Client: The target is a UBP-type domain-containing protein: MPKKDQQDQCEHISQADLEKSGNTEGCEECEKTGSDWVHLRLCLTCGHVGCCDASRNKHGTKHFKNTMHPAIRSFEPGESWKWCFVDEIFVE

The starting antibody Fv, numbered sequentially along each chain, is: VH: EVQLVQSGAEVKKPGASVKVSCKASGYTLTDKVMHWVRQAPGQGLEWIGGINPDYGLIIYRRKFQGRVTMTADTSTSTVYMELSSLRSEDTAVYYCARNEGTGPAYWGQGTLVTVSS VL: DVQVTQSPSSLSASVGDRVTITCRSSQSISDSNQINELSWYLHKPGKAPQLLIYEVSNRLSGVPDRFSGSGSGTDFTLTISSLQPEDFATYYCMQSFNAYNTFGQGTKVEIK

Backbone model:
Amino acid sequence: MPKKDQQDQCEHISQADLEKSGNTEGCEECEKTGSDWVHLRLCLTCGHVGCCDASRNKHGTKHFKNTMHPAIRSFEPGESWKWCFVDEIFVE
Amino acid sequence: EVQLVQSGAEVKKPGASVKVSCKASGYTLTDKVMHWVRQAPGQGLEWIGGINPDYGLIIYRRKFQGRVTMTADTSTSTVYMELSSLRSEDTAVYYCARNEGTGPAYWGQGTLVTVSS
Amino acid sequence: DVQVTQSPSSLSASVGDRVTITCRSSQSISDSNQINELSWYLHKPGKAPQLLIYEVSNRLSGVPDRFSGSGSGTDFTLTISSLQPEDFATYYCMQSFNAYNTFGQGTKVEIK
């Protein structure tokens, strides 16, 4: 579990546009191929919507590897957590 | 055709700095992450870090944090890696490599940096 | 930091032999936001490294089908089904864990 008192220690999340709009409603890459996903993640740098690591294709994580865009948030209804790939920290 | 051309070999004394260049052609520099990897004589490959030239995000392997600086000049399509406070164990061939999904895929020719007293 | 150990450190083989190299990481795959991917590289003296296999089992375009990768969790394998003269080289696995990439120490494949 990420610690709340660590939120200010991650510049990638604290400086991110937390209101970033998703570019697509589902996983961008999966929609192009007709593949399924489990859960969605939103890139706070560019709005890319990708599937989570429980999904077959793991497009959210692959997006990080391709771009090094550091921060995502959950793109699931009712979830507000963020994750920084660089600092390895969750923020609620 | 993607091509990465690195600067020439360097000989340095301990405590000095070295700056290696990597000029990219065949693609737009800001489209892809660039990695730096080295190999010391008789040793394996060692990842140093990477830079996204579009956003300026830089990730260094923790071992090199504080001694390495990566920069990019989009006007010349060139990335740089500078390593400071050189030691003899920094003697290595240094490679730049363009990312392709899973990591370093298209490699430069390598730059030998020799650190000797 | 993730540690990656290859086995064996070196081996001697003849043209036509089946060669198997293993790679073990200190970290297992998580199904959260952690990245845990594995690639295989070939490196010959005086040349740049060459990517062979990415995402465990996917051959890069142009890589001969005698190269195959497999594995999951912490244990991964590169197999060369019928060794060719151009395959004598040092092979490295590379594990991507989150933001960091770590190469194994290498496996040198020598003739005879």

Consultant: All structures and binding effects here are computed predictions that only experiments could confirm.

Client: What does heavy L57I do?

Consultant: Heavy Leu57, in CDR-H2, rests against target Met68 and Pro70. The variant ranks far higher and becomes the parent sequence. Isoleucine keeps Met68 and trades Pro70 for His69, while light Gln34 and Ala99 reach target Asp53 and Val86, respectively. Branching nearer the backbone may fit this patch better.

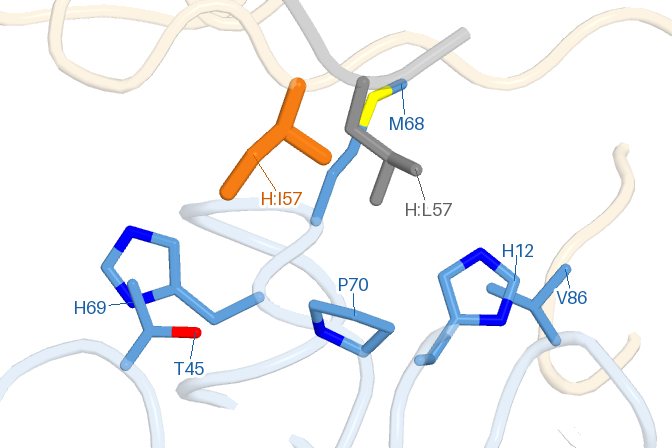
Heavy L57I near target Met68, His69 and Pro70, with the old side chain gray, the new orange and target residues blue. The close-ups each come from a single predicted structure, whose polar contacts are dashed; the description keeps to bonds found in a majority of the models.

Client: And light Y100T?

Consultant: Light Tyr100 only grazes target Val86. Computed binding goes down sharply. Threonine makes no lasting contact, and light Ala99 also loses Val86, so the ring perhaps supports the shape of CDR-L3.

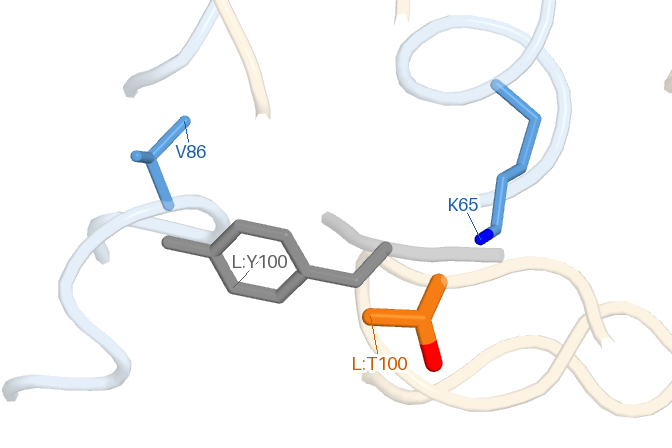
Light Y100T with target Lys65 and Val86.

Client: How about light I29Y?

Consultant: Light Ile29, in CDR-L1, has no stable target contact. The ranking hardly moves, so the parent sequence stays. Tyrosine finds no partner either, and contacts gained and lost elsewhere may cancel.

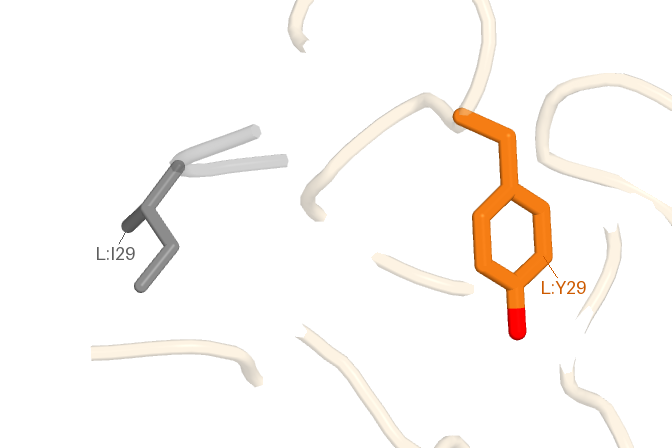
Light I29Y, with the old binder overlaid on the new pose.

Client: What happens with heavy L29F/V33A and light N98G?

Consultant: Heavy Leu29 has no steady partner, heavy Val33 touches target Thr67 and Met68, and the backbone of light Asn98 hydrogen-bonds to target Lys65. The combination is inferior by the score. Phenylalanine adds no contact, alanine loses Thr67, and glycine keeps the backbone bond. No single mutation can be blamed.

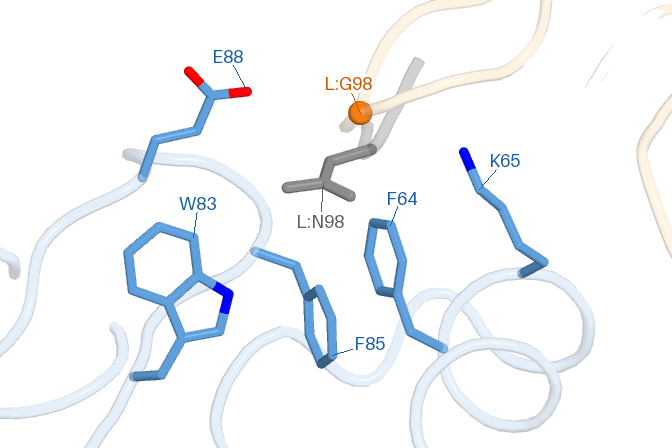
Light N98G near target Phe64, Lys65 and Glu88.

Client: And heavy N52D/G101H with light E37D?

Consultant: Heavy Asn52 bonds to the backbone of target Thr67, heavy Gly101 skims target Lys65 and Asn66, and light Glu37 lacks a steady contact. This variant is computed to be favorable and is carried forward. Heavy Asp52 hydrogen-bonds to target His69, light Asp37 forms a salt bridge with target Lys65, and heavy His101 just brushes Asn66. Both carboxylates plausibly suit their new partners, though their effects are not separated.

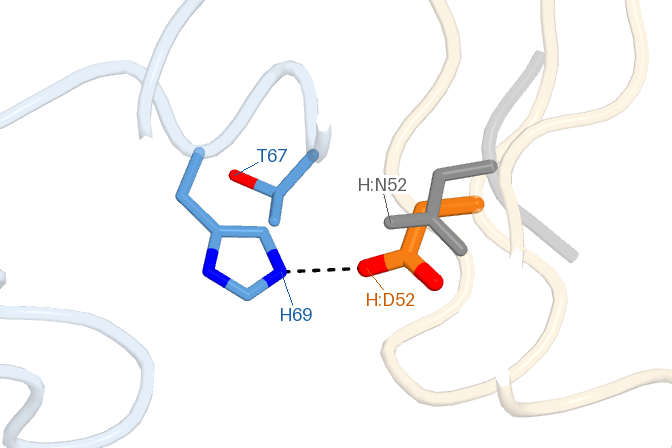
Heavy N52D with target Thr67 and His69.

Client: What about light Q34G?

Consultant: Light Gln34 now lightly touches target Lys58. The variant ranks much lower. Glycine loses that touch, and two links break: light Glu55 to target Lys62, and light Asn98 to target Glu88. Its flexibility may unsettle CDR-L1 and neighboring loops.

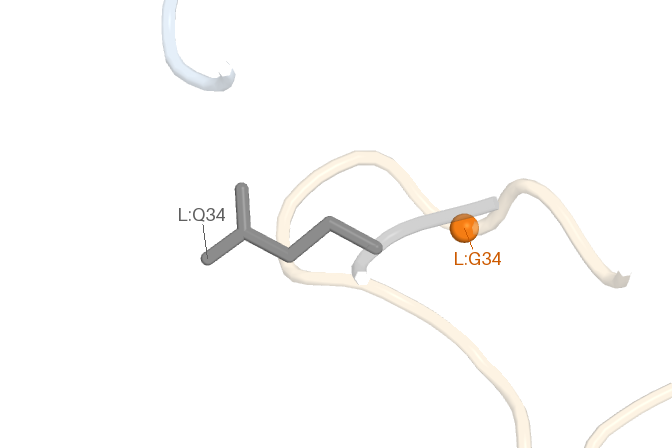
Light Q34G, with the old binder superimposed on the new pose.

Client: How does heavy Y55F/T102D with light Q34T fare?

Consultant: Heavy Tyr55 lies against target Thr45, Cys46 and His69. Heavy Thr102 touches target Lys65 and bonds through its backbone to Asn66, while light Gln34 grazes target Lys58. Computed binding is essentially unchanged. Those contacts persist and aspartate adds a bond to Asn66, but light Asn98 loses target Glu88. The tyrosine hydroxyl seems dispensable in this combination.

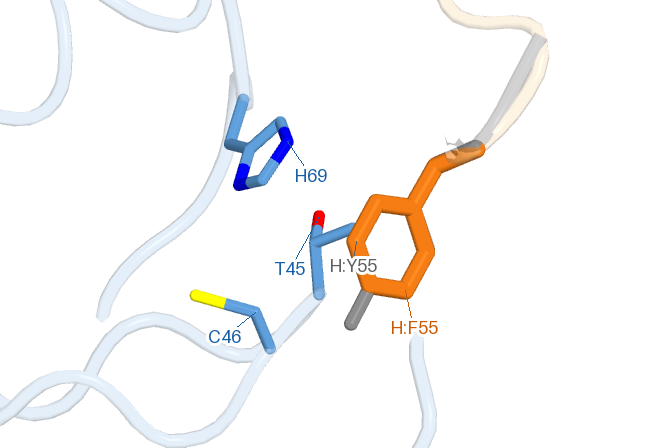
Heavy Y55F with target Thr45, Cys46 and His69.

Client: And heavy V33I/D52R/T102V?

Consultant: Heavy Val33 meets target Thr67 and Met68, heavy Asp52 bonds to target His69, and heavy Thr102 engages target Lys65 and Asn66. The set is computed to be strongly unfavorable. Isoleucine and valine broaden their contacts, but arginine exchanges the His69 bond for one to the Thr67 backbone, and heavy Tyr55 and Ile57 lose some packing. A long, positive side chain may displace CDR-H2, although it is not tested alone.

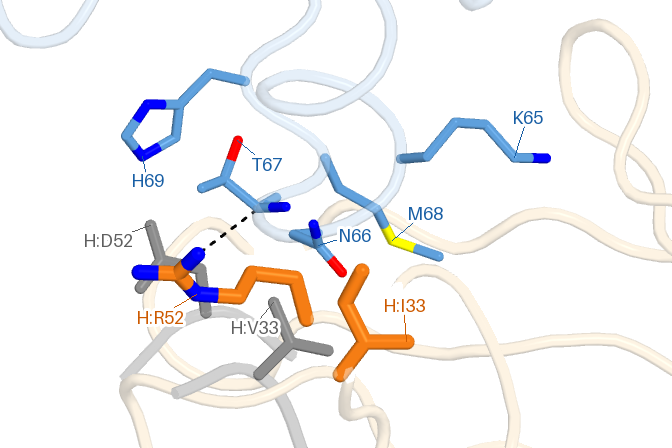
Heavy V33I/D52R beside target Asn66, Thr67, Met68 and His69.

Client: What does heavy I59L change?

Consultant: Heavy Ile59 sits against target Met68. The variant ranks about level with the parent sequence. Leucine only skims target Met68 and Val86, and light Ala99 shifts from Val86 to target Phe64. Either hydrophobic shape appears acceptable.

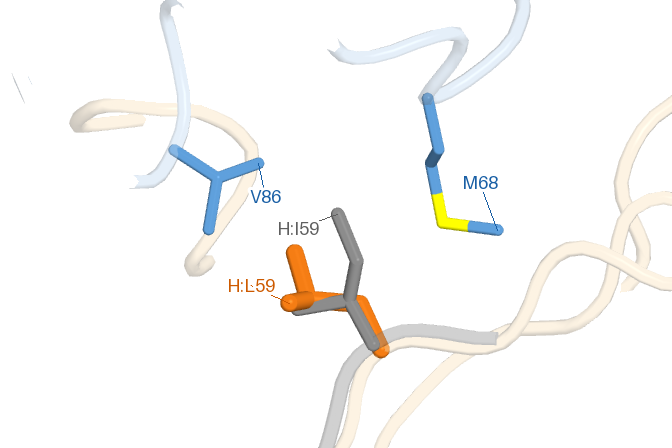
Heavy I59L with target Met68 and Val86.

Client: And heavy G50I?

Consultant: Heavy Gly50 scarcely reaches target Met68. This mutation is far inferior by the score. Isoleucine presses against Met68, but heavy Val33 loses its own contact there, suggesting that the added bulk crowds the site.

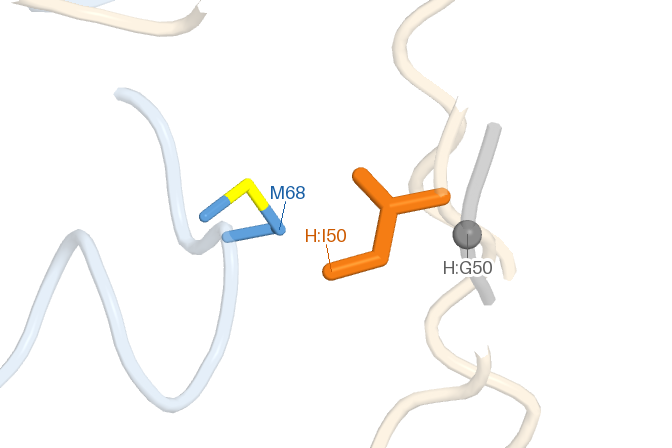
Heavy G50I with target Met68.

Client: What about heavy D52T with light I35W/N98F?

Consultant: Heavy Asp52 bonds to target His69, light Ile35 brushes target Lys58, and light Asn98 bonds to target Glu88. Computed binding goes down steeply. Threonine bonds to the target Thr67 backbone instead, tryptophan covers target Lys58 and Thr61, and phenylalanine gives up Glu88 for a backbone bond to target Lys65. CDR-H2 packing again thins when heavy Asp52 is replaced, but the two aromatics could also contribute.

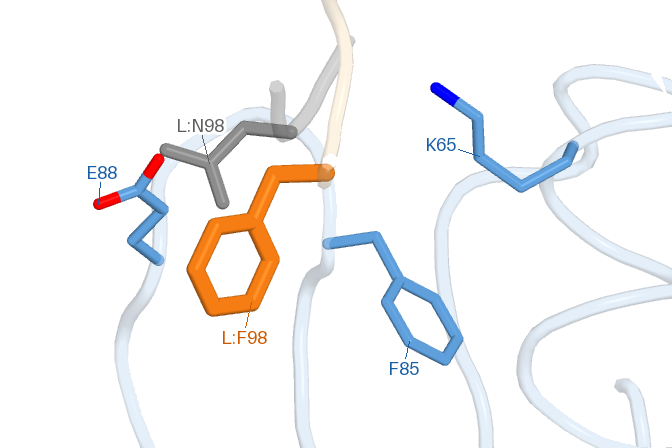
Light N98F with target Lys65, Phe85 and Glu88.

Client: How do heavy I59L/T102S and light E55D compare?

Consultant: Heavy Ile59 contacts target Met68, heavy Thr102 contacts target Lys65 and Asn66, and light Glu55 pairs with target Lys62. There is little difference by the score. Leucine moves to target Val86, serine trades Lys65 packing for another Asn66 bond, and the shorter aspartate loses the salt bridge. Gains may offset losses.

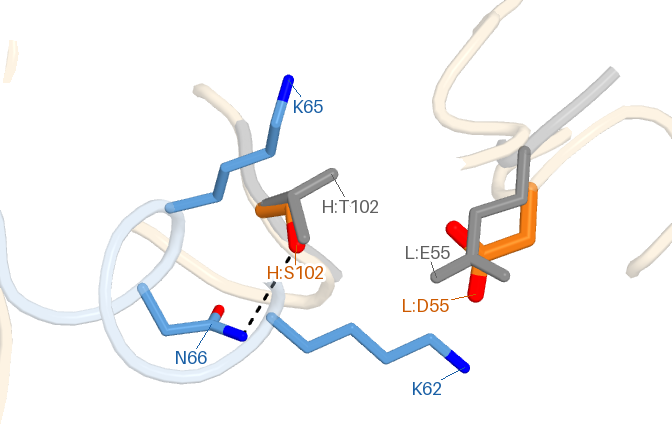
Heavy T102S and light E55D with target Lys62, Lys65 and Asn66.

Client: And light I35Q?

Consultant: Light Ile35 makes marginal contact with target Lys58. Computed binding holds steady. Glutamine lies more fully against that lysine without evident benefit, suggesting that this position need not be hydrophobic.

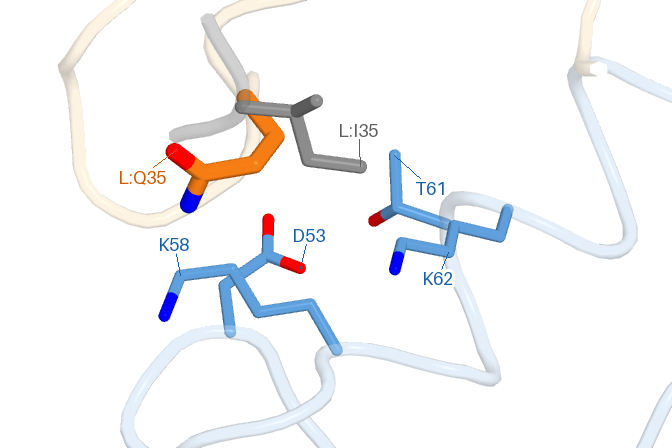
Light I35Q near target Asp53, Lys58, Thr61 and Lys62.

Client: What comes of heavy V33A with light N33E/S96N?

Consultant: Heavy Val33 touches target Thr67 and Met68. Light Asn33 rests on target Lys65, to which light Ser96 hydrogen-bonds. The variant is superior by the score and becomes the parent sequence. Alanine keeps Met68, which heavy His35 now also contacts, and heavy Ile59 regains target Phe64. Light Glu33 grazes target Asp53 and Lys58, light Asn96 keeps the backbone bond to Lys65, and the link to target Glu88 disappears. Alanine may let its neighbors settle closer, but it also appears in an unfavorable combination, so the credit belongs to the set.

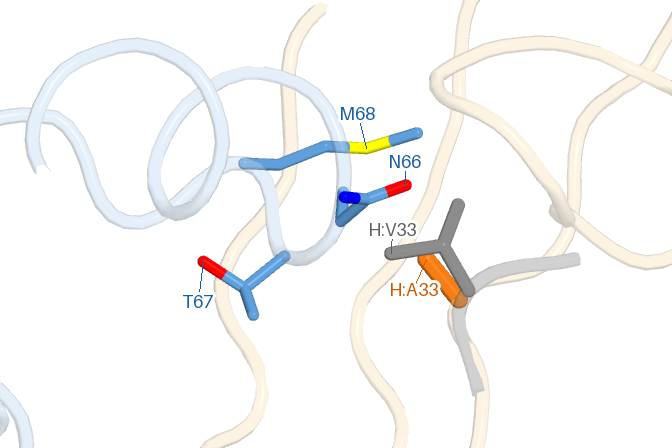
Heavy V33A with target Asn66, Thr67 and Met68.

Client: And heavy D54K/T102G with light I35E?

Consultant: Heavy Asp54 has no lasting contact, heavy Thr102 meets target Lys65 and Asn66, and light Ile35 leans on target Lys58. The ranking stays about the same. The new lysine finds no partner, and glycine keeps only the backbone bond to Asn66. Glutamate forms a salt bridge with Lys58 but approaches target Asp53, so repulsion may offset attraction.

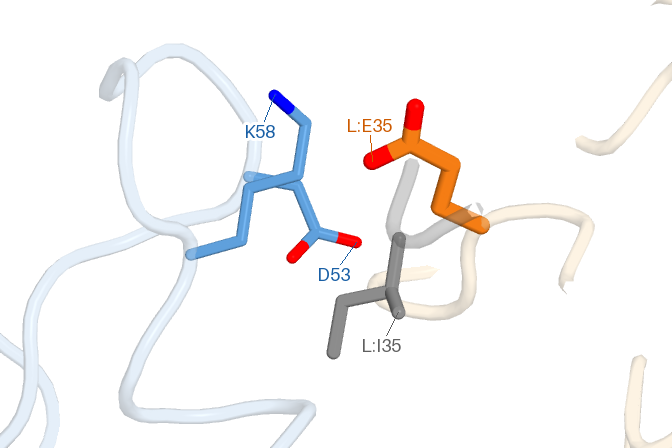
Light I35E near target Asp53 and Lys58, with the old binder overlaid on the new pose.

Client: What does heavy N99Q do?

Consultant: Heavy Asn99, in CDR-H3, hydrogen-bonds to both the backbone and side chain of target Asn66. The variant ranks lower. Glutamine bonds only to the backbones of target Lys65 and Asn66, while heavy His35, Asp52 and Ile59 lose packing contacts. Despite gains elsewhere, the extra methylene probably spoils a close fit.

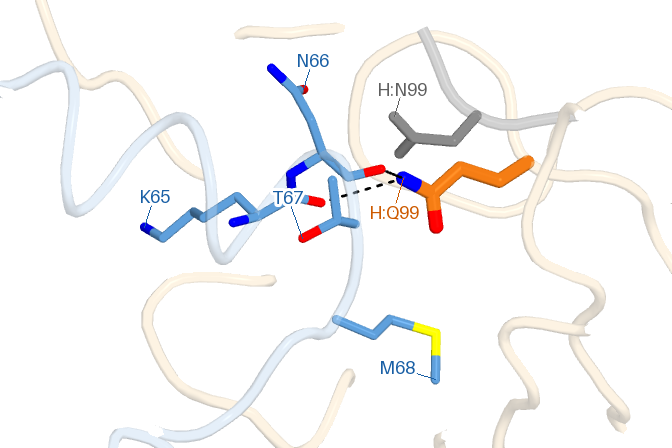
Heavy N99Q with target Lys65, Asn66, Thr67 and Met68.

Client: Which design ranks highest overall?

Consultant: The one carrying heavy V33A/N52D/L57I/G101H and light N33E/E37D/S96N. It ranks far above the start, with a confidently predicted interface: VH: EVQLVQSGAEVKKPGASVKVSCKASGYTLTDKAMHWVRQAPGQGLEWIGGIDPDYGIIIYRRKFQGRVTMTADTSTSTVYMELSSLRSEDTAVYYCARNEHTGPAYWGQGTLVTVSS VL: DVQVTQSPSSLSASVGDRVTITCRSSQSISDSEQINDLSWYLHKPGKAPQLLIYEVSNRLSGVPDRFSGSGSGTDFTLTISSLQPEDFATYYCMQNFNAYNTFGQGTKVEIK

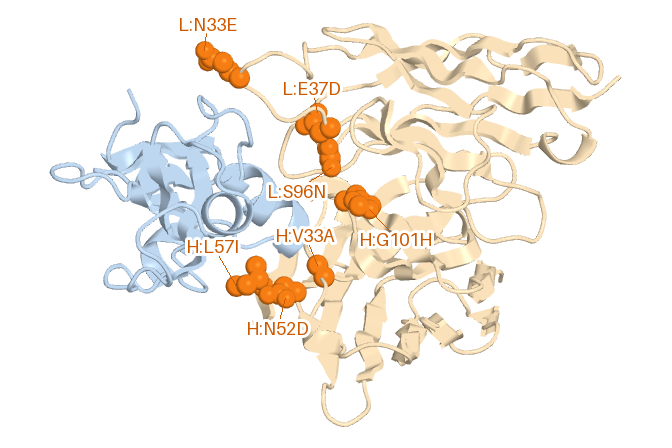
The final complex, with the target pale blue, the binder pale orange and side chains that differ from the start as orange spheres.

Client: So what does this target want from a binder?

Consultant: The predictions favor hydrophobic packing over target Thr45, Phe64, Met68, His69 and Val86, supplied by heavy Ile57, an aromatic ring at heavy 55 and an aliphatic residue at heavy 59. Heavy Ala33 and His35 also meet Met68.

They also favor short polar partners: heavy Asp52 for target His69, heavy Asn99 for target Asn66, and light Asp37 for target Lys65, although support for both aspartates comes from combined mutations. Heavy 102 keeps its backbone bond to Asn66 with varied side chains.

They argue against bulk at heavy 50, extra length at heavy 99, glycine at light 34, threonine for light Tyr100 and, less certainly, arginine or threonine at heavy 52. Even residues that hardly touch this target can matter greatly to computed binding.